# Mutations in a minibinder designed against a *Kordia* PsbP domain protein

The target was a PsbP C-terminal domain-containing protein from *Kordia*, possibly represented by a single domain.

Target sequence: MKKITLLLLVTALMCITVEAQESWKTTTLDNFSIQHPNDWKADTSKTVGVDLILYAPQEIGDNFKENINVVVQDLSEYNLNLDSYTKLSEEQIKNMLEGGKITKSERITADSKTYHRIQYVGTQSGIALKFEQRYYVENDTAYVLTVTCLNSNFDAYIVLSRKIFDTFQMK

Starting minibinder: MDEEKIFKLVKLLVLAFKYNSKEKFEKYKELYKKAMKNPELRIKARLFLSFYVLEYVKAKERNQ

This is the structural model for those sequences.
Amino acid sequence: MKKITLLLLVTALMCITVEAQESWKTTTLDNFSIQHPNDWKADTSKTVGVDLILYAPQEIGDNFKENINVVVQDLSEYNLNLDSYTKLSEEQIKNMLEGGKITKSERITADSKTYHRIQYVGTQSGIALKFEQRYYVENDTAYVLTVTCLNSNFDAYIVLSRKIFDTFQMK
Amino acid sequence: MDEEKIFKLVKLLVLAFKYNSKEKFEKYKELYKKAMKNPELRIKARLFLSFYVLEYVKAKERNQ
Repeated sequence: MKKITLLLLVTALMCITVEAQESWKTTTLDNFSIQHPNDWKADTSKTVGVDLILYAPQEIGDNFKENINVVVQDLSEYNLNLDSYTKLSEEQIKNMLEGGKITKSERITADSKTYHRIQYVGTQSGIALKFEQRYYVENDTAYVLTVTCLNSNFDAYIVLSRKIFDTFQMK
Repeated sequence: MDEEKIFKLVKLLVLAFKYNSKEKFEKYKELYKKAMKNPELRIKARLFLSFYVLEYVKAKERNQ
């Protein structure tokens, strides 16, 4: 009798943990694919010229929705590579953003891909924000992945955001 | 149009969407399209779009 009761409790706990585990989906566009948890909503409308926006589920008491966006830029009219693209972006961050400050800038090679990683802060309407970006430049095309967080929430989102970024595939 | 003007235009575009001003949004969208014919402005506008996406996301939630 006691052994059967314990087994049912253990089985129920395992079912609860399995049901709490997030499942992921793939969002595929013409130029790339990316994977993300099911509860991150995808916006592919390009209403403001951004190719994809993924927004995190809003938590209780949180009035900000952390998001990831993907911008694809045709570079065929320019003479830019990853280094010069990165330089242009760094100058814009420092010179044009309110409170814009680069906190990390590094070149990463992983899984036979080379990209630039940048972290920076800025202020928007009195709100302190922190960003991480990846720049990929391939075949005269720039791919820019950006996670945007409240500065105070950056550490809570960055691990998941990098896992989402790691699923990015150029086509 | 110079870099400072494109920055202001992106900000105005996102704010027009945030406050559900369809007339202003379409006006700024058309001005933005015209500005993007300039390759120099087109390459530089990327940062401003990424930076101001927050206001678009919040406005889209309210309008949904």

All structures and binding outcomes reported here were computed, and none was measured experimentally.

## R46K

The R46K variant's predicted grip on the target was tighter than that of the starting binder, which could not be placed reliably. Lys46, in the binder's third helix, formed a salt bridge with the target's Asp51, hydrogen-bonded to the Gly49 backbone and lay against Val71 and Gln73. Arginine is also positively charged, so the smaller head group of lysine may have fitted this site better. This design became the parent sequence, the basis for further mutation and comparison.

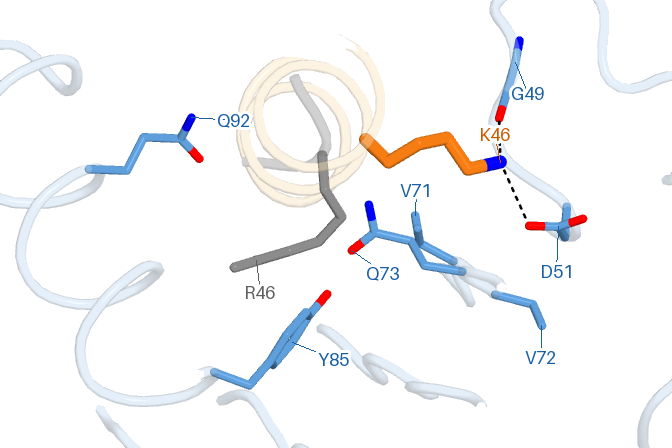
R46K near the target's Gly49, Asp51, Val71 and Gln73, with the old side chain gray, the new one orange and target residues blue. The close-ups each come from a single predicted structure, whose polar contacts are dashed; a bond that most other predictions lack is treated as absent in the text.

## L47M

When introduced into this binder, L47M had little effect on predicted binding. Leu47, in the third helix, rested against the target's helical residues Tyr85, Leu88 and Ser89. Methionine kept these contacts and also reached Gln92, suggesting that a similarly sized hydrophobic side chain could serve equally well. Leucine was retained.

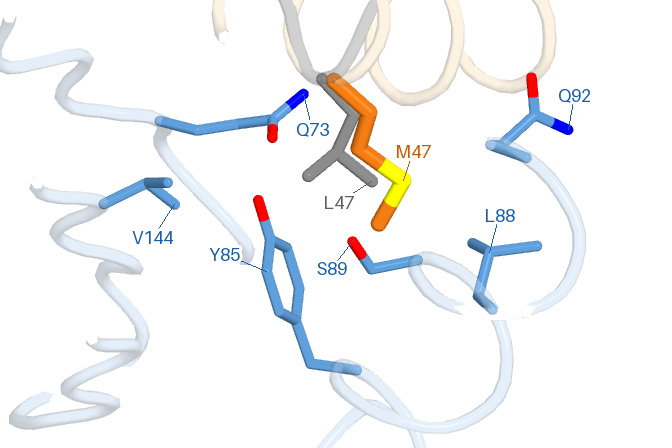
L47M beside the target's Tyr85, Leu88, Ser89 and Gln92.

## F48I

Our model suggested that F48I hindered recognition of the target. The binder's Phe48 had contacted the target's Met96 and hydrogen-bonded to Gln92 through its own backbone. Isoleucine still met Met96 but lost the bond, perhaps because a smaller, branched side chain seated the third helix differently. The mutation was discarded.

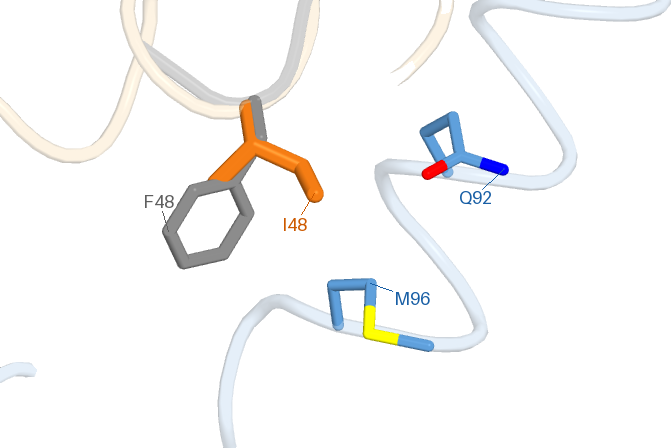
F48I with the target's Gln92 and Met96.

## L47I

The L47I variant's computed grip was about as tight as that of the parent sequence. Like methionine, isoleucine preserved the contacts with the target's Tyr85, Leu88 and Ser89 and added Gln92. This patch appeared to accept several hydrophobic shapes, and the parent sequence stood.

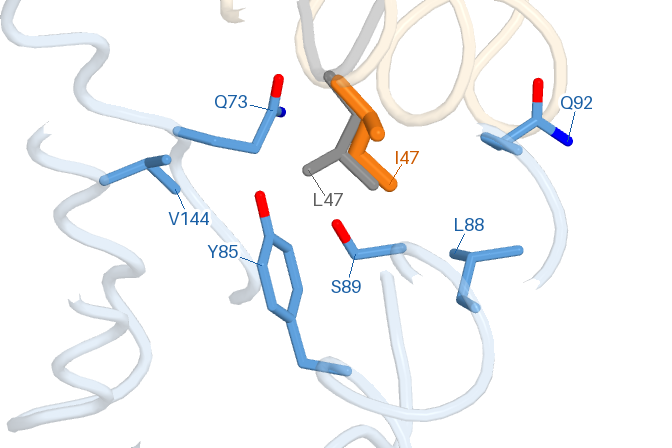
L47I against the target's Tyr85, Leu88, Ser89 and Gln92.

## F48L

Introducing F48L severely impaired predicted binding. The model no longer settled on a dependable arrangement of the complex, so nothing could be said of the leucine's contacts. Because leucine is also hydrophobic, the flat ring of phenylalanine probably supplied something more specific beside the target's Met96. Phe48 stayed.

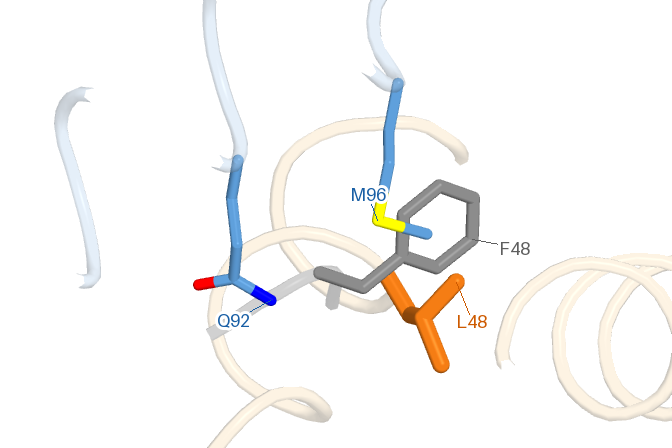
F48L with the target's Gln92 and Met96.

## L13V

The model suggested that L13V did not appreciably affect recognition. Leu13, in the binder's first helix, had no persistent target contact, and valine only grazed the target's Val48. The position seemed peripheral, and the mutation was not kept.

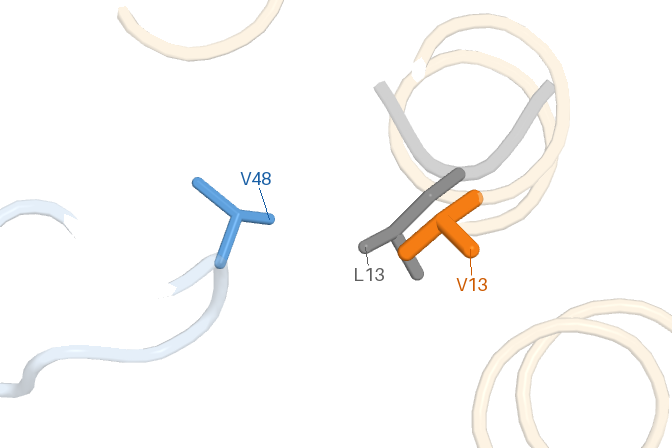
L13V near the target's Val48.

## K58Q

The K58Q variant was predicted to grip the target more tightly. Lys58, late in the binder's third helix, had merely brushed the target's Ile127. Glutamine lay against the target's loop residues Phe64 and Lys65 and hydrogen-bonded to the Lys65 backbone, while the binder's Glu61 lost its bond to that backbone. A neutral amide plausibly suited the loop, offering a hydrogen bond without placing another positive charge near Lys65. This design became the parent sequence.

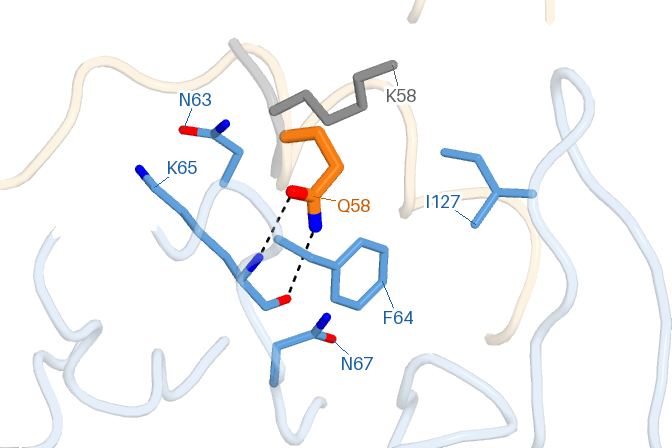
K58Q among the target's Phe64, Lys65 and Ile127.

## K18R

In this binder, K18R left predicted binding essentially unchanged. Lys18, in the first helix, had no lasting target contact, and arginine made only a glancing one with the target's Ser125. The exchange conserved charge at the edge of the interface and was not adopted.

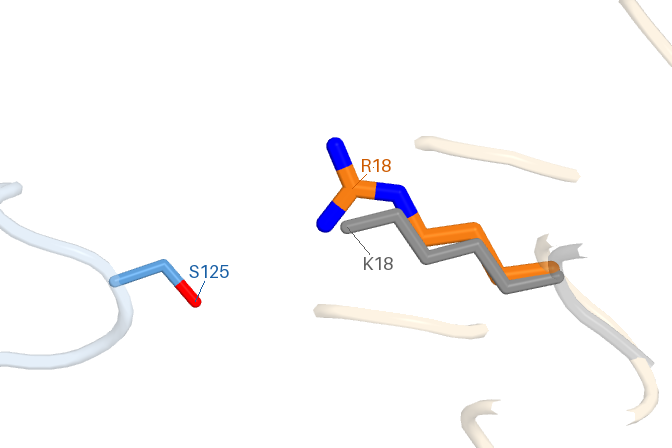
K18R near the target's Ser125.

## K18R and E61M

Our model suggested that K18R and E61M together enhanced recognition. Arg18 made no stable contact, and K18R alone had been neutral, which pointed to E61M. Glu61, near the end of the third helix, had bonded through its backbone to the target's Lys65. Methionine instead lay along Asn63, Phe64 and Lys65, where its flexible, nonpolar chain may have covered the loop better. The binder's Phe48 and Ser50 also gained backbone hydrogen bonds to the target's Gln92 and Thr146, respectively. Both mutations were carried forward.

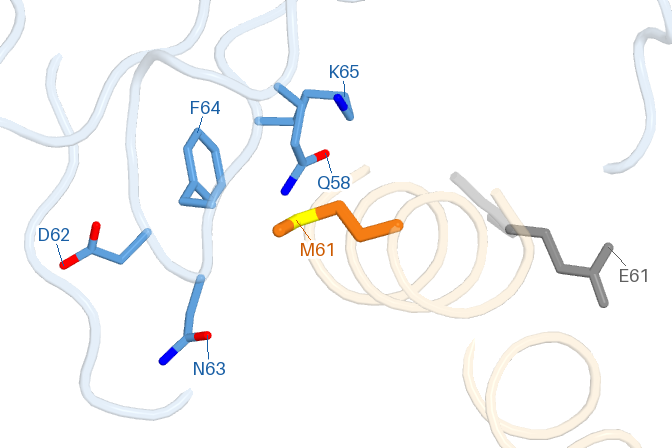
E61M by the target's Asn63, Phe64 and Lys65, with the old binder superimposed on the new pose.

## F7R

The F7R variant's modelled grip was looser than before. Phe7, in the binder's first helix, had covered the target's Gln92 and Met96, whereas arginine only skimmed Asn95 and Met96. A charged group was probably a poor substitute for a ring on this partly hydrophobic surface. The two backbone bonds gained in the previous design also disappeared, and Phe7 was retained.

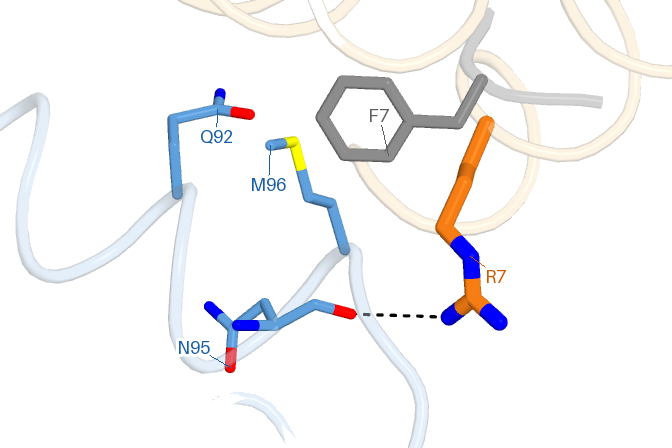
F7R beside the target's Gln92, Asn95 and Met96.

## F51M, Y52V and L54S

When introduced together, F51M, Y52V and L54S improved predicted binding. All three lay in the third helix. Phe51 had contacted the target's Ile93, Leu97, Tyr120 and Phe131; methionine shifted to Ser89, Gln92 and Ile93, keeping a backbone bond to Gln124. Tyr52 had leaned on the target's Gln124, which valine scarcely reached. Ser54 exchanged leucine's contacts with the target's Phe64, Gln124 and Ile127 for a hydrogen bond to Asn67 and contact with Thr148.

Smaller side chains may have let the helix settle against the target's polar strand residues, although no single mutation could be credited. The binder's Arg18 also gained a hydrogen bond to the target's Ser125. This design became the parent sequence.

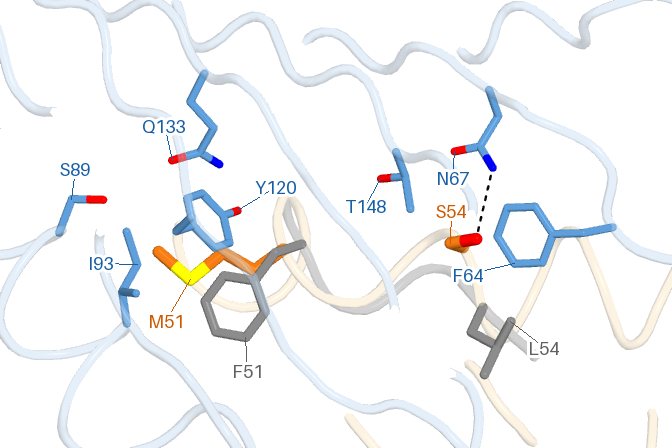
F51M and L54S with the target's Asn67, Ser89, Ile93 and Thr148.

## F48M and M51I

The model indicated that F48M with M51I greatly hindered recognition. Met48 touched the target's Gln92 and Met96 but lacked phenylalanine's Leu97 contact and backbone bond to Gln92. Ile51 left the target's Ser89, Gln92 and Ile93 for Leu97, Tyr120 and Phe131. The loss agreed with earlier replacements of Phe48, though M51I might also have contributed. Neither mutation was kept.

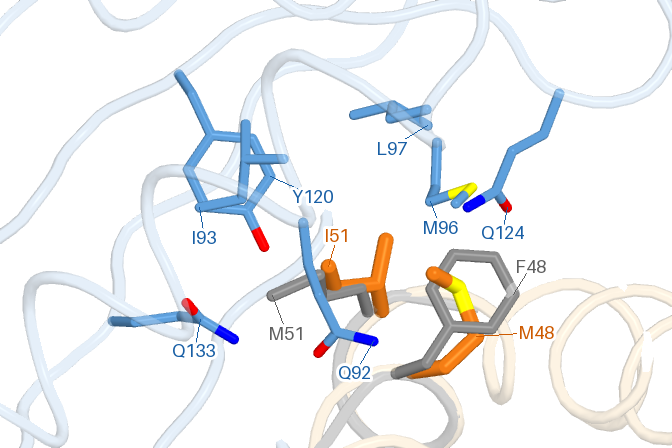
M51I and F48M among the target's Gln92, Ile93, Met96, Leu97 and Tyr120.

## R18E and F48D

The variant carrying R18E and F48D had a looser predicted grip. Glu18 lost arginine's hydrogen bond to the target's Ser125. Asp48 hydrogen-bonded to the target's Gln92 but gave up Met96 and Leu97, nonpolar residues that a short carboxylate is ill suited to cover. The two effects could not be separated, and the parent sequence was retained.

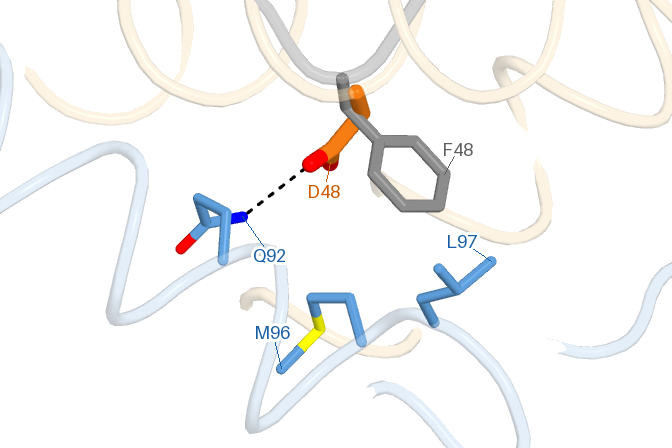
F48D with the target's Gln92, Met96 and Leu97.

## K46R, S54W and M61E

Combining K46R, S54W and M61E sharply impaired predicted binding, and the binder shifted on the target. Arg46 abandoned lysine's salt bridge with the target's Asp51 and bonded to Tyr85, Ser89 and Tyr135. Trp54 lost serine's bond to the target's Asn67 and spread across a patch including Phe64, Leu129 and Thr148. Glu61 formed a salt bridge with the target's Lys65, which methionine had simply touched.

Two mutations restored starting residues and the third added considerable bulk, so any of them could have displaced the helix. The new contacts evidently did not compensate, and the design was set aside.

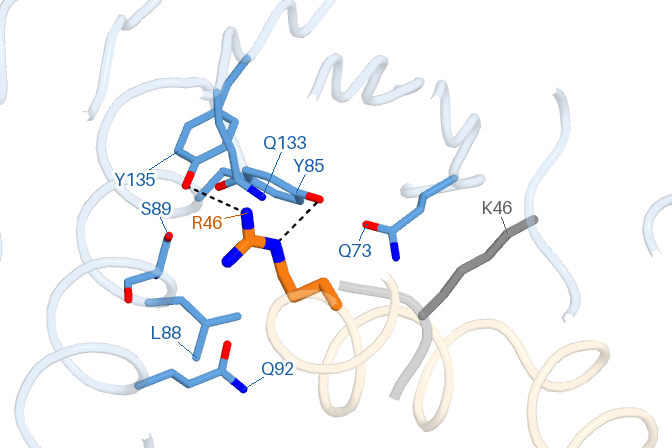
K46R near the target's Gln73, Tyr85, Ser89 and Tyr135.

## V57Y

Our model suggested that V57Y made little difference to recognition. Val57, in the third helix, sat among the target's Ile53, Tyr55, Lys65 and Asn67. Tyrosine kept only Ile53 and reached Val48, while the binder's Glu55 and Tyr56 lost contacts. These changes did not readily explain the neutral outcome. Valine was kept.

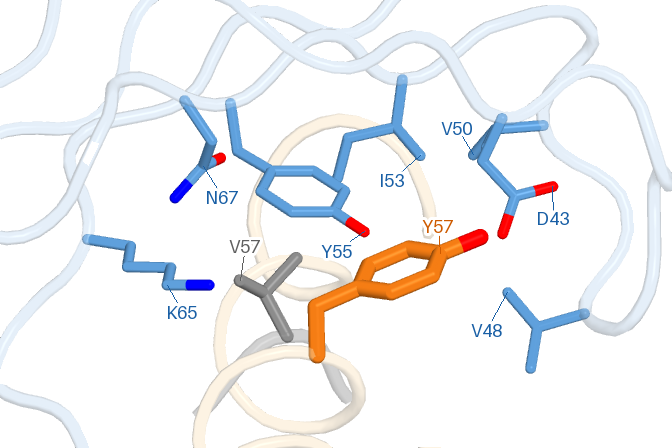
V57Y among the target's Val48, Ile53, Tyr55, Lys65 and Asn67.

## K11A, L49K and Y56E

With K11A, L49K and Y56E, the computed grip was much looser. Binder position 11, in the first helix, remained marginal to the target's Met96. In the third helix, Lys49 hydrogen-bonded to the target's Val48 backbone and still met Gly49, but lost leucine's contact with Val50. Glu56 retained the target's Val48 while losing tyrosine's contacts with Thr47 and Ile53. Two new charges beside this largely nonpolar stretch offered a plausible explanation, though neither was tested alone. All three mutations were discarded.

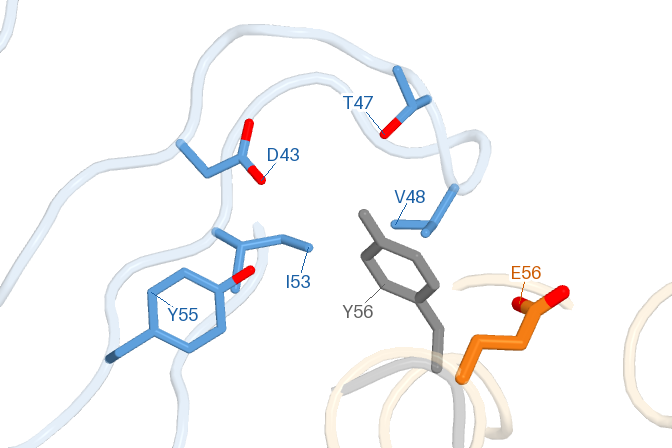
Y56E beside the target's Thr47, Val48 and Ile53.

## Q58M

When introduced into the parent sequence, Q58M impaired predicted binding. Methionine contacted the target's Phe64 and Ile127 but could not reproduce glutamine's hydrogen bond to the Lys65 backbone. The binder's neighbouring Val57 also lost the target's Lys65 and Asn67. Neither lysine nor methionine had made that bond, supporting the inference that the amide mattered. Gln58 remained.

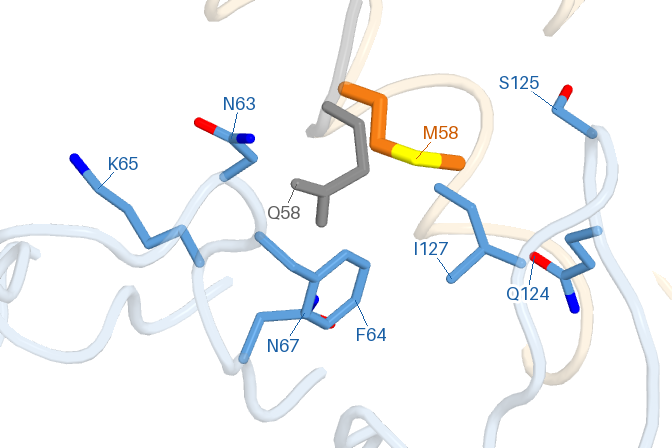
Q58M with the target's Phe64, Lys65 and Ile127.

## P39K

The model suggested that P39K enhanced recognition. Pro39, in the loop preceding the binder's third helix, had touched the target's Tyr78 and bonded to it through the backbone. Lysine preserved both interactions, lay against the target's Glu77 and hydrogen-bonded to its backbone. Greater reach and a positive charge probably suited this acidic loop, although no salt bridge from Lys39 was seen. The binder's Glu3 and Ile6 also gained contact with the target's Met96. This design became the parent sequence.

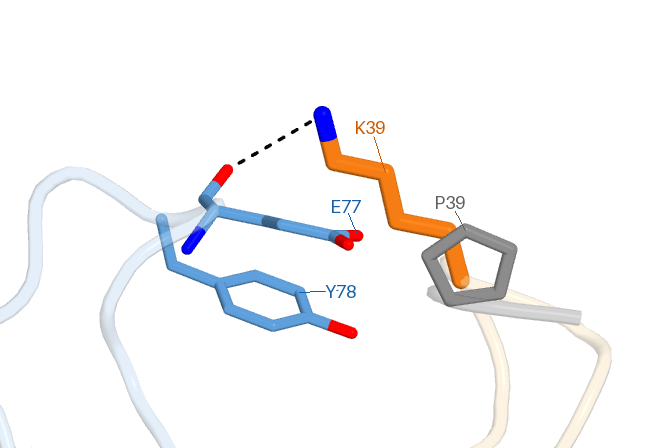
P39K beside the target's Glu77 and Tyr78.

## F48I

On this parent sequence, the F48I variant's predicted grip was far looser. Phe48 had spanned the target's Gln92, Met96 and Leu97 and made a backbone bond to Gln92, whereas isoleucine had only slight contact with Gln92. The penalty exceeded that of the earlier F48I design, perhaps because more of the interface now depended on the ring. The mutation was not kept.

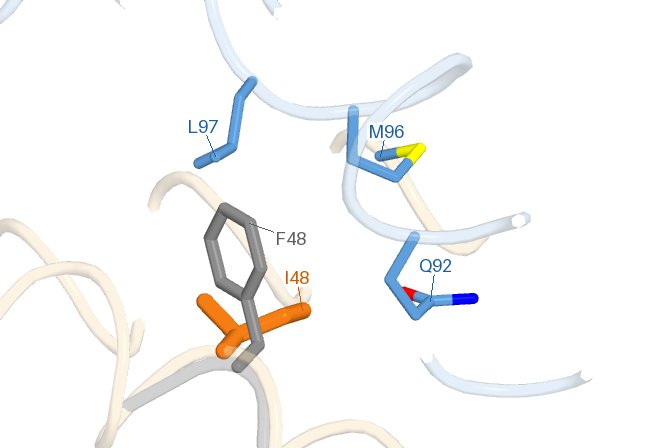
F48I with the target's Gln92, Met96 and Leu97.

## The final design and the target's preferences

The best design carried K18R, P39K, R46K, F51M, Y52V, L54S, K58Q and E61M. Its interface was modelled with confidence, and its predicted binding was far better than that of the starting binder.

Final sequence: MDEEKIFKLVKLLVLAFRYNSKEKFEKYKELYKKAMKNKELRIKAKLFLSMVVSEYVQAKMRNQ

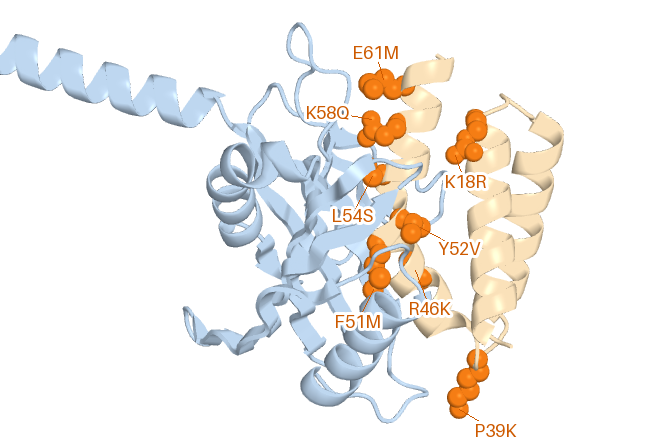
The final complex, with the target pale blue, the binder pale orange and side chains differing from the start shown as orange spheres.

The predictions favored an interface carried mainly by the binder's third helix. Its best-supported residues were Lys46, paired with the target's Asp51; Phe48, covering the target's Gln92, Met96 and Leu97; and Gln58, bonded to the target's Lys65 backbone. Binder position 47 accepted leucine, isoleucine or methionine against the target's Tyr85 and Leu88.

At the two ends of the helix, the model preferred Lys39 beside the target's Glu77 and Met61 along the target's Lys65. In the first helix it preferred phenylalanine to arginine at position 7, over the target's Met96. The smaller Met51, Val52 and Ser54 were favored as a group, with serine bonding to the target's Asn67.

The predictions argued most consistently against replacing Phe48, since every design that did so fared worse. They also disfavored losing the amide at binder position 58 and, on evidence from combined mutations only, placing tryptophan at position 54 or charges at positions 49 and 56, which faced the target's largely nonpolar surface from Val48 to Ile53.